Side-chain swaps in an antibody Fv against the toxin YoeB

YoeB is a bacterial toxin, the RNA-cleaving member of a toxin-antitoxin pair. The site considered here centres on a loop that mixes acidic and hydrophobic side chains, with basic residues on a helix beside it.

The target sequence is: MKIAFTELSWHDYLWFQQNDKKLLKRINLLIKAIARDPFDGIGKPEPLKANLSGYWSRRINSEHRLVYTIADRDLLIISCRFHYQR

The starting binder is: VH: EVQLVQSGAEVKKPGESLKISCKGSGYLDEKGYFGWVRQMPGKGLEWMGDILPGIDIITYSEKFKVQVTISADKSISTAYLQWSSLKASDTAMYYCARRDVSGSGGTKTLKIYWGQGTLVTVSS VL: DIVMTQTPLSLSVTPGQPASISCRSSQSLDEYDDPALLHWYLQKPGQSPQLLIYKASNRASGVPDRFSGSGSGTDFTLKISRVEAEDVGVYYCSQVYLVPKTFGQGTKVEIK

Co-folded model of the target and the binder:
Amino acid sequence: MKIAFTELSWHDYLWFQQNDKKLLKRINLLIKAIARDPFDGIGKPEPLKANLSGYWSRRINSEHRLVYTIADRDLLIISCRFHYQR
Amino acid sequence: EVQLVQSGAEVKKPGESLKISCKGSGYLDEKGYFGWVRQMPGKGLEWMGDILPGIDIITYSEKFKVQVTISADKSISTAYLQWSSLKASDTAMYYCARRDVSGSGGTKTLKIYWGQGTLVTVSS
Amino acid sequence: DIVMTQTPLSLSVTPGQPASISCRSSQSLDEYDDPALLHWYLQKPGQSPQLLIYKASNRASGVPDRFSGSGSGTDFTLKISRVEAEDVGVYYCSQVYLVPKTFGQGTKVEIK
């Protein structure tokens, strides 16, 4: 399975690397769990609705969510910082 | 209401190949997966691996990764466990299990169904 | 690998009396406010395993309310408030937090 980031999600990931390595470790755990089972596991996975239908969210902490989708057996990370424009 | 029916008992010799099956029936959640669990005679349960049919996410225990192949055919709701060359130490009961998840929001109900088991005996 | 340790490994119970089984994991199963990804199974003699408790404390469908699960972090408990004859078998805890998924050694429950 390939794991891909958008430019936005990659910028978010690097922000955690520079500013909060504890939450970066959490993000890495979530990504590993998603690669094994996109639909259940840690982080309270929920399907997103409406204009984000087909995407999923997992909780990083109270402030941040990991937004992702599976396409052609590949994992695409859409966002990993903020709860979509808090 | 979901039922898992496994293929029948097998008696094999070392070096032979084998493919056993687990067929699900009833209302299966499309995001569910099949798992394989080994139980050696008189021993506990060992997770072997899982498959998410349709997107073919397969996760193996490192212990079993080179010994078996896990596959599925979503069109007939069937998972498979396969050996290319059986050993006497493969003698065991093999269970399939299916995890389905239902509900949304704050209350998700986890359902795990088990097949009846397939006894595999490998002896000279 | 997360090692799951059950105590006791064997339990002989007078009918109608309570029973308690402990399951300890080698690391936490509920970091970052996650629900504990720990399940309990019963394997009755000659039968397949069946789910009793999921995510530490939720009874599976059709499981009598004399079964309850509790615990967090690394320490988990299955309780049977009044053991009945049909409760005999081997009880397993299982973690599905990390790969590989692992089971405890099993606790054999018998009626004396």
């Amino acid at each position: 399975m390939k794991i891909a980031f958008t430019e936005l999600s990659w910028h978010d990931y690097l922000w955690f690397q520079q500013n909060d390595k504890k939450l970066l470790k959490r993000i890495n755990l979530l990504i590993k769990a998603i690669a094994r089972d996109p639909f259940d596991g840690i982080g309270k996975p929920e399907p997103l609705k409406a204009n984000l239908s087909g995407y999923w969210s997992r909780r990083i902490n109270s402030e941040h969510r990991l937004v992702y989708t599976i396409a052609d057996r590949d994992l695409l990370i859409i966002s990993c910082r903020f709860h979509y424009q808090r | 209401e979901v039922q898992l029916v496994q293929s029948g008992a097998e008696v094999k010799k070392p070096g032979e190949s084998l493919k056993i099956s687990c067929k699900g029936s009833g209302y299966l959640d499309e995001k569910g997966y099949f798992g394989w669990v080994r139980q050696m005679p008189g021993k506990g349960l060992e997770w072997m691996g899982d498959i998410l049919p349709g997107i073919d996410i397969i996760t193996y225990s490192e212990k079993f990764k080179v010994q078996v192949t896990i596959s599925a055919d979503k069109s007939i709701s069937t998972a498979y466990l396969q050996w290319s060359s059986l050993k006497a130490s493969d003698t065991a009961m093999y269970y399939c299990a299916r995890r389905d998840v239902s509900g949304s929001g704050g209350t998700k109900t986890l359902k795990i169904y088990w097949g009846q088991g397939t006894l595999v005996t490998v002896s000279s | 690998d997360i090692v799951m340790t059950q105590t006791p490994l064997s339990l002989s119970v007078t009918p109608g009396q309570p029973a308690s089984i402990s399951c300890r994991s080698s690391q936490s199963l509920d970091e970052y406010d996650d629900p504990a990804l720990l399940h309990w199974y019963l394997q009755k003699p000659g039968q397949s395993p069946q789910l009793l408790i999921y995510k530490a404390s939720n009874r599976a469908s059709g499981v009598p309310d004399r079964f309850s699960g509790s615990g967090s972090g690394t320490d988990f408990t299955l309780k049977i408030s009044r053991v009945e004859a049909e409760d005999v078998g081997v009880y397993y805890c299982s973690q599905v937090y990390l790969v590989p998924k692992t089971f405890g050694q099993g606790t054999k429950v018998e009626i004396k």

Numbering is sequential along each chain and follows no antibody scheme. Binder residues carry VH or VL, and residues without either label belong to YoeB. All the structures and outcomes come from computation, and none is measured by experiment. Each design is made from, and compared with, the best one so far, called the incumbent.

1. What's the verdict on VH T59W with VH R99K? Strongly unfavourable, with much weaker predicted binding. In the starting binder, VH Thr59 rests against Arg36, and VH Arg99 forms salt bridges with Asp37 and Asp40. The variant cannot be placed reliably on the target, so there are no new contacts to read. Tryptophan may be too bulky, or lysine may fail to span the aspartates as arginine's broad guanidinium group does. The starting binder remains the incumbent.

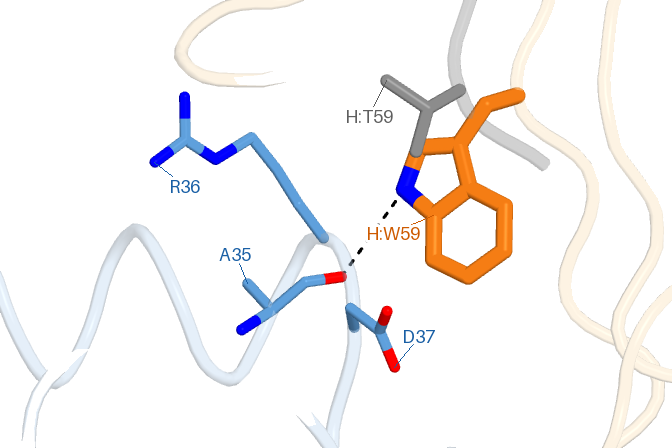
VH T59W is shown near Ala35, Arg36 and Asp37, with the old side chain gray, the new one orange and target residues blue. Here and below, any dashes link polar atoms that lie close in one sampled model; a bond that most other predictions lack is treated as absent in the text.

2. How does binding shift, if at all, with VH D56S and VL Y32H? It is predicted to shift downward. VH Ser56 still meets Arg73 and VL His32 still meets Arg26, while VH Ser104 gains Pro47 and VH Tyr33 loses Asp37. An acid and a large aromatic ring may suit those arginines better than their replacements do, though neither swap is tested alone. Both are dropped.

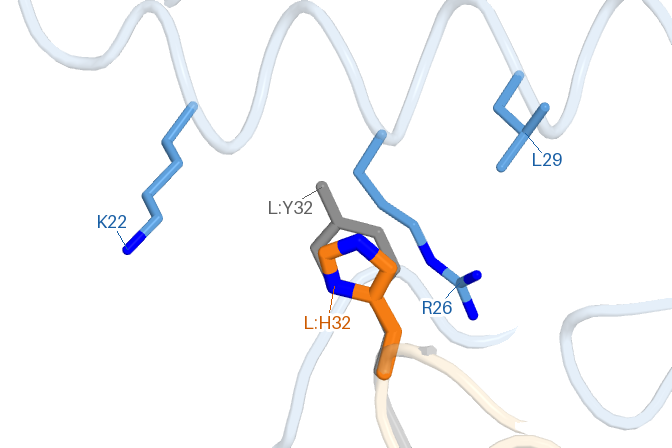
VL Y32H is shown with Lys22, Arg26 and Leu29.

3. Do VH I55L and VL Y97R strengthen or weaken the complex? They strengthen it, as modelled. VH Ile55 touches only Ile70, whereas leucine, branching farther from the backbone, also reaches Pro38 and Phe39. VL Arg97 keeps the tyrosine's contact with Ile42 but brings positive charge close to Arg26, and VL Lys55 loses its salt bridge to Asp40. The fuller hydrophobic packing plausibly outweighs these costs, but the credit belongs to the pair. This design becomes the incumbent.

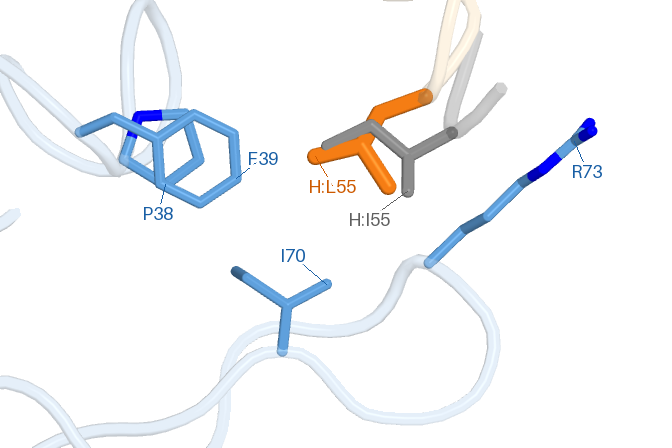
VH I55L is shown with Pro38, Phe39, Ile70 and Arg73.

4. Is VH R99K with VL D34L beneficial, detrimental or neutral? Severely detrimental to predicted binding. VH Lys99 keeps the salt bridge to Asp40 but gives up Asp37. VL Asp34 pairs with Arg26, touches Ile42 and hydrogen-bonds to the Gly43 backbone; leucine merely lies against Gly43, Lys44 and Arg59. VL Glu31 takes over the aspartate's contacts, apparently without making up for the combined changes. The incumbent stays.

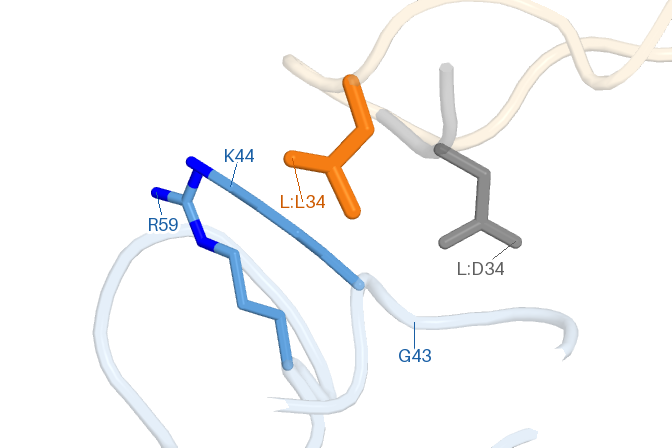
VL D34L is shown with Gly43, Lys44 and Arg59, the old binder overlaid on the new pose.

5. Is binding increased, decreased or unchanged by VH Y33R with VL R97Y? Essentially unchanged, by prediction. VH Arg33 turns the tyrosine's simple contact with Asp37 into a salt bridge. The restored VL Tyr97 still touches Ile42 and removes the like charge near Arg26. Both changes look helpful, so the contacts do not explain the flat result. Neither is kept.

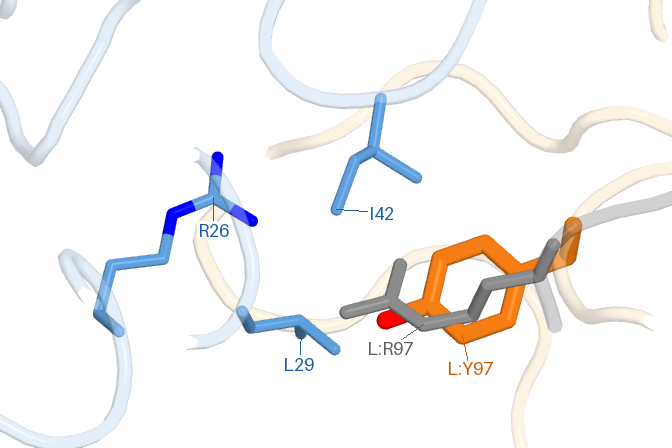
VL R97Y is shown with Arg26, Leu29 and Ile42.

6. What's the verdict on VH Y33K? Favourable: predicted binding improves. Where tyrosine only leans on Asp37, lysine forms a salt bridge, and no other contact changes. This swap is isolated, so it earns the credit, probably through charge pairing. Arginine makes that bridge in design 5 without a net gain, so either lysine fits better or the accompanying VL reversion hides a benefit. VH Lys33 joins the incumbent.

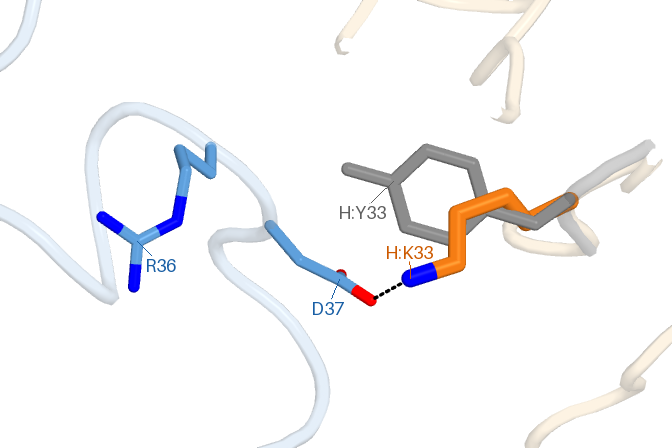
VH Y33K is shown with Arg36 and Asp37.

7. Can you tell how binding shifts, if at all, with VL D34N? It shifts downward in the prediction. Asparagine is about the size of aspartate but uncharged. The Arg26 salt bridge, Gly43 hydrogen bond and Ile42 packing give way to glancing contacts, and VL Pro35 comes off Lys44. Since the shape changes so little, the negative charge seems to be what holds this part of CDR-L1 in place. The aspartate stays.

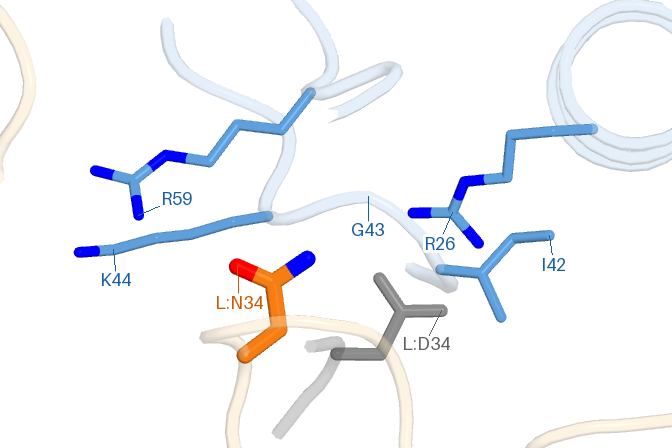
VL D34N is shown with Arg26, Ile42, Gly43, Lys44 and Arg59.

8. Does VL D33S strengthen or weaken the complex? It does neither appreciably, as computed. Neither aspartate nor serine makes a lasting contact with YoeB from this CDR-L1 position. Set beside design 7, this suggests that an acid in this loop matters when it has a partner. The swap is not carried forward.

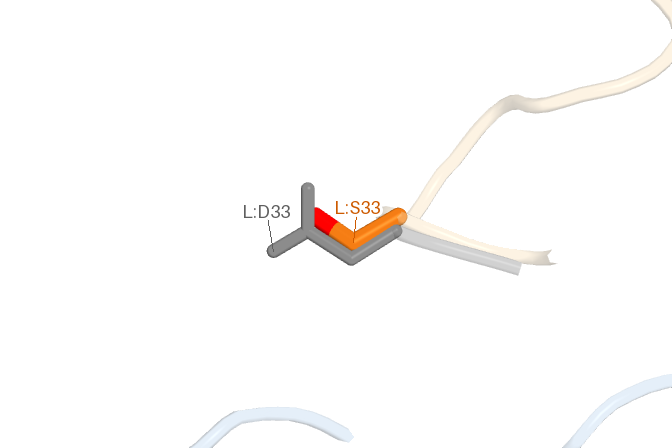
VL D33S is shown with no target residue close enough to draw.

9. Which label fits VH L52Y: beneficial, detrimental or neutral? Detrimental to modelled binding. VH Leu52, in CDR-H2, sits against Asp37 and Phe39. Tyrosine keeps these, hydrogen-bonds to Asp37 and reaches Pro38, but VH Leu55 loses its own hold on Pro38. The larger ring may crowd its neighbour, so added contacts need not mean a better fit. Leucine is retained.

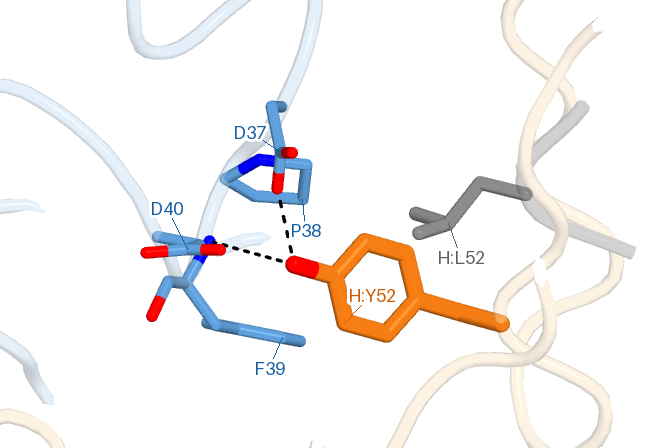
VH L52Y is shown with Asp37, Pro38, Phe39 and Asp40.

10. Do VH G103V and VH S104M leave binding increased, decreased or unchanged? About unchanged, in the prediction. Valine reaches Pro47 and Trp56 from a CDR-H3 position where glycine holds nothing, while methionine loses the serine's faint touch on Glu46 and Pro47. Elsewhere, VH Lys108 and VH Leu110 gain contacts, but VH Ile57 leaves Pro38. Gains and losses may cancel, and the incumbent stands.

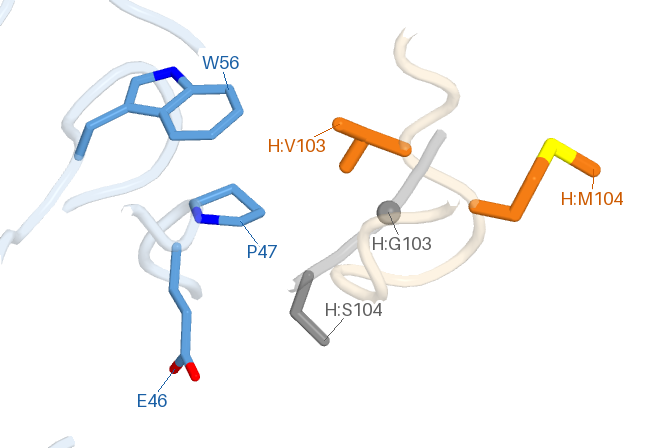
VH G103V and VH S104M are shown with Glu46, Pro47 and Trp56.

11. What's the verdict on VH G103H with VH K108Y? Favourable, with stronger binding expected. In the incumbent, neither position engages the target steadily. Now VH His103 lies against Pro47 and Trp56 and hydrogen-bonds to the Pro45 backbone, while VH Tyr108 rests on Asp40 and hydrogen-bonds to it. Rings bearing polar groups seem to suit this mixed surface, though their shares cannot be separated. Both enter the incumbent.

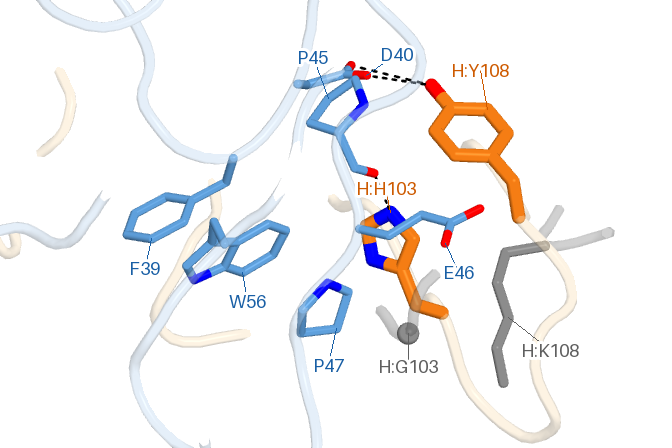
VH G103H and VH K108Y are shown with Asp40, Pro45, Pro47 and Trp56.

12. Which way, if any, does binding shift with VH G54S? It is predicted to stay about level. The glycine, in CDR-H2, just grazes Arg73; serine grazes Phe39 instead, and VH Leu52 loses contact with Asp37. Trading one marginal contact for another appears to matter little, and the incumbent is unchanged.

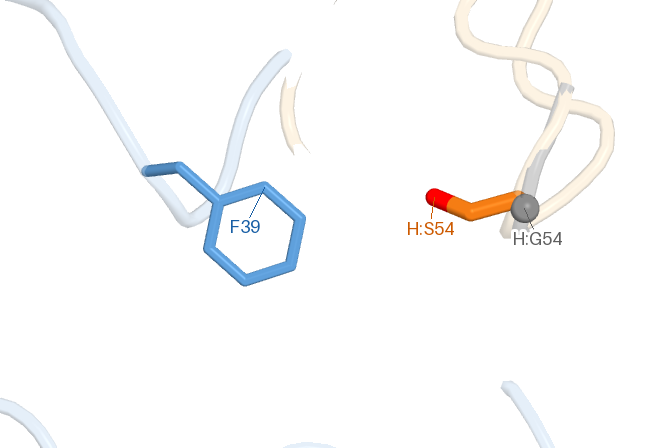
VH G54S is shown with Phe39.

13. Do VH Y108N and VL L37F strengthen or weaken the complex? They weaken the modelled complex. VH Asn108 abandons Asp40 and bonds to the Pro45 backbone, while VH His103 switches from that backbone to Phe39. VL Phe37 covers Gly41 and Ile42, as leucine does. The rearranged CDR-H3 may be the cost, but so may the added bulk in VL. Both swaps are set aside.

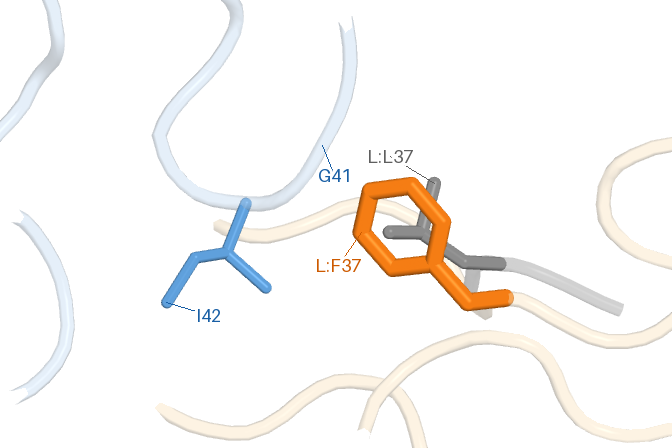
VL L37F is shown with Gly41 and Ile42.

14. Would you call VH G32T beneficial, detrimental or neutral? Neutral for predicted binding. Although this CDR-H1 position lies between the contacting VH Lys31 and VH Lys33, neither glycine nor threonine settles against YoeB. The added side chain seems tolerated but idle, and it is not kept.

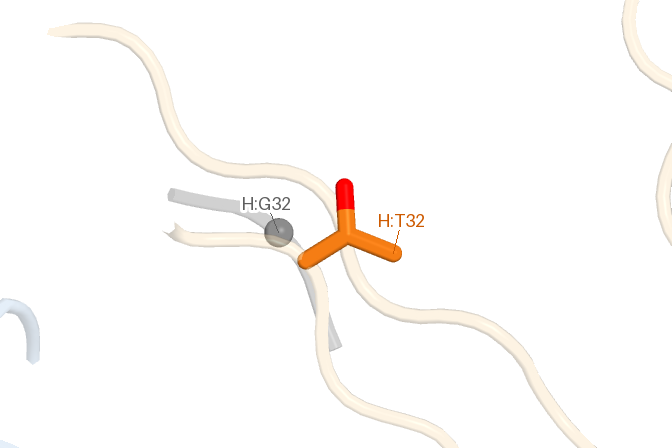
VH G32T is shown with no target residue within drawing distance.

15. With VH G54L, is binding increased, decreased or unchanged? Roughly unchanged, as computed. Leucine replaces the glycine's slight touch on Arg73 with packing against Phe39. Meanwhile VH Lys33 packs against Asp37 as VH Leu52 leaves it, and VL Asp34 loses Ile42. The new contact may be offset by these adjustments. As with serine, there is no clear gain, so glycine stays.

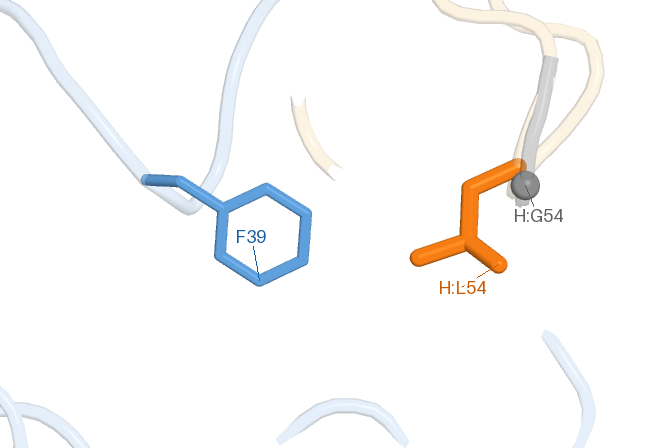
VH G54L is shown with Phe39.

16. What's the verdict on VH Y108W with VL L37F? Unfavourable, with weaker predicted binding. Tryptophan still lies against Asp40 but lacks the tyrosine's hydrogen bond to it, and VL Phe37 again keeps Gly41 and Ile42. The missing bond is a plausible cause, yet design 13 shares the phenylalanine, which could account for both results. The incumbent holds.

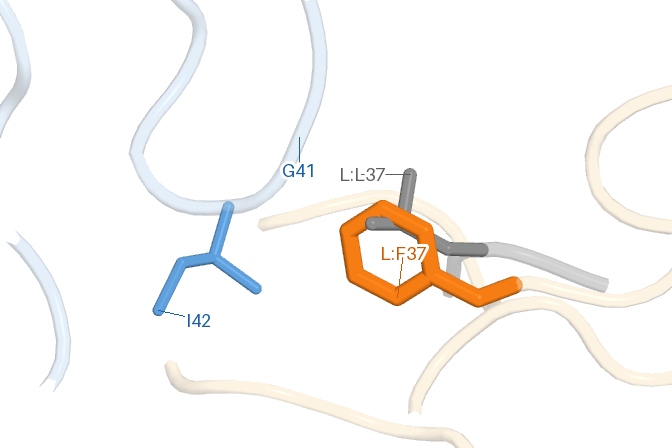
VL L37F is shown beside Gly41 and Ile42.

17. How does binding shift, if at all, with VH Y108F and VL L37V? Downward, according to the prediction. Without the hydroxyl, VH Phe108 cannot hydrogen-bond to Asp40 and only brushes it. The shorter VL Val37 no longer holds Gly41 or Ile42. Each swap removes a contact, so either or both may be responsible, and neither is adopted.

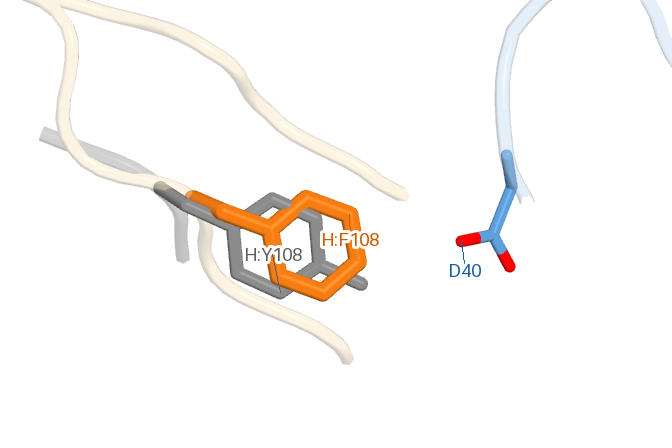
VH Y108F is shown with Asp40.

18. Do VH L52K and VL D34Q strengthen or weaken the complex? They are predicted to weaken it. VH Lys52 bonds to the Arg36 backbone and touches Asp37 and Pro38, but gives up the leucine's contact with Phe39. VL Gln34 trades the aspartate's partners for the Gly41 backbone and Lys44. VL Glu31 steps in again, while VL Pro35, VL Leu37 and VL Arg97 each lose packing. The new hydrogen bonds apparently cannot repay these losses, and the incumbent remains.

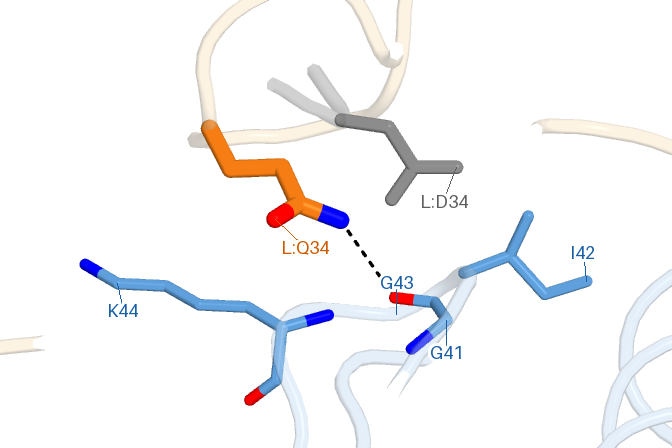
VL D34Q is shown with Gly41, Ile42, Gly43 and Lys44, the old binder overlaid on the new pose.

The best overall is design 11, which carries VH Y33K, VH I55L, VH G103H, VH K108Y and VL Y97R. It is predicted to bind far better than the starting binder, and its interface is modelled with confidence.

Its sequence is: VH: EVQLVQSGAEVKKPGESLKISCKGSGYLDEKGKFGWVRQMPGKGLEWMGDILPGLDIITYSEKFKVQVTISADKSISTAYLQWSSLKASDTAMYYCARRDVSHSGGTYTLKIYWGQGTLVTVSS VL: DIVMTQTPLSLSVTPGQPASISCRSSQSLDEYDDPALLHWYLQKPGQSPQLLIYKASNRASGVPDRFSGSGSGTDFTLKISRVEAEDVGVYYCSQVRLVPKTFGQGTKVEIK

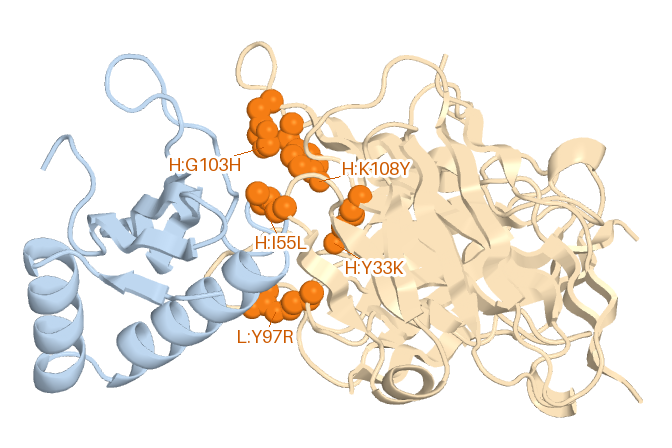
The whole final complex is shown with YoeB pale blue, the binder pale orange and the side chains that differ from the start as orange spheres.

So what does YoeB want from a binder? The predictions favour matched charges: lysine at VH 33 against Asp37, arginine at VH 99 spanning Asp37 and Asp40, and aspartate at VL 34 facing Arg26 and the Gly43 backbone. Single swaps support VH Lys33 and VL Asp34, while the case for VH Arg99 rests on paired ones.

Around these charges, they favour moderate hydrophobic bulk, with leucines at VH 52 and VH 55 over Phe39 and its neighbours, and at VL 37 over Gly41 and Ile42. In CDR-H3 they favour rings that also hydrogen-bond, namely VH His103 by Pro45, Pro47 and Trp56, together with VH Tyr108 on Asp40. VL Arg97 is carried along without separate evidence of benefit, and the swaps tried at VH 32, VH 54 and VL 33 make little difference.

The predictions disfavour removing the charge at VL 34 or putting a bulky tyrosine at VH 52. With the caution that paired swaps require, they also argue against lysine at VH 99, against resizing VL Leu37, and against giving up the hydroxyl that VH Tyr108 offers to Asp40.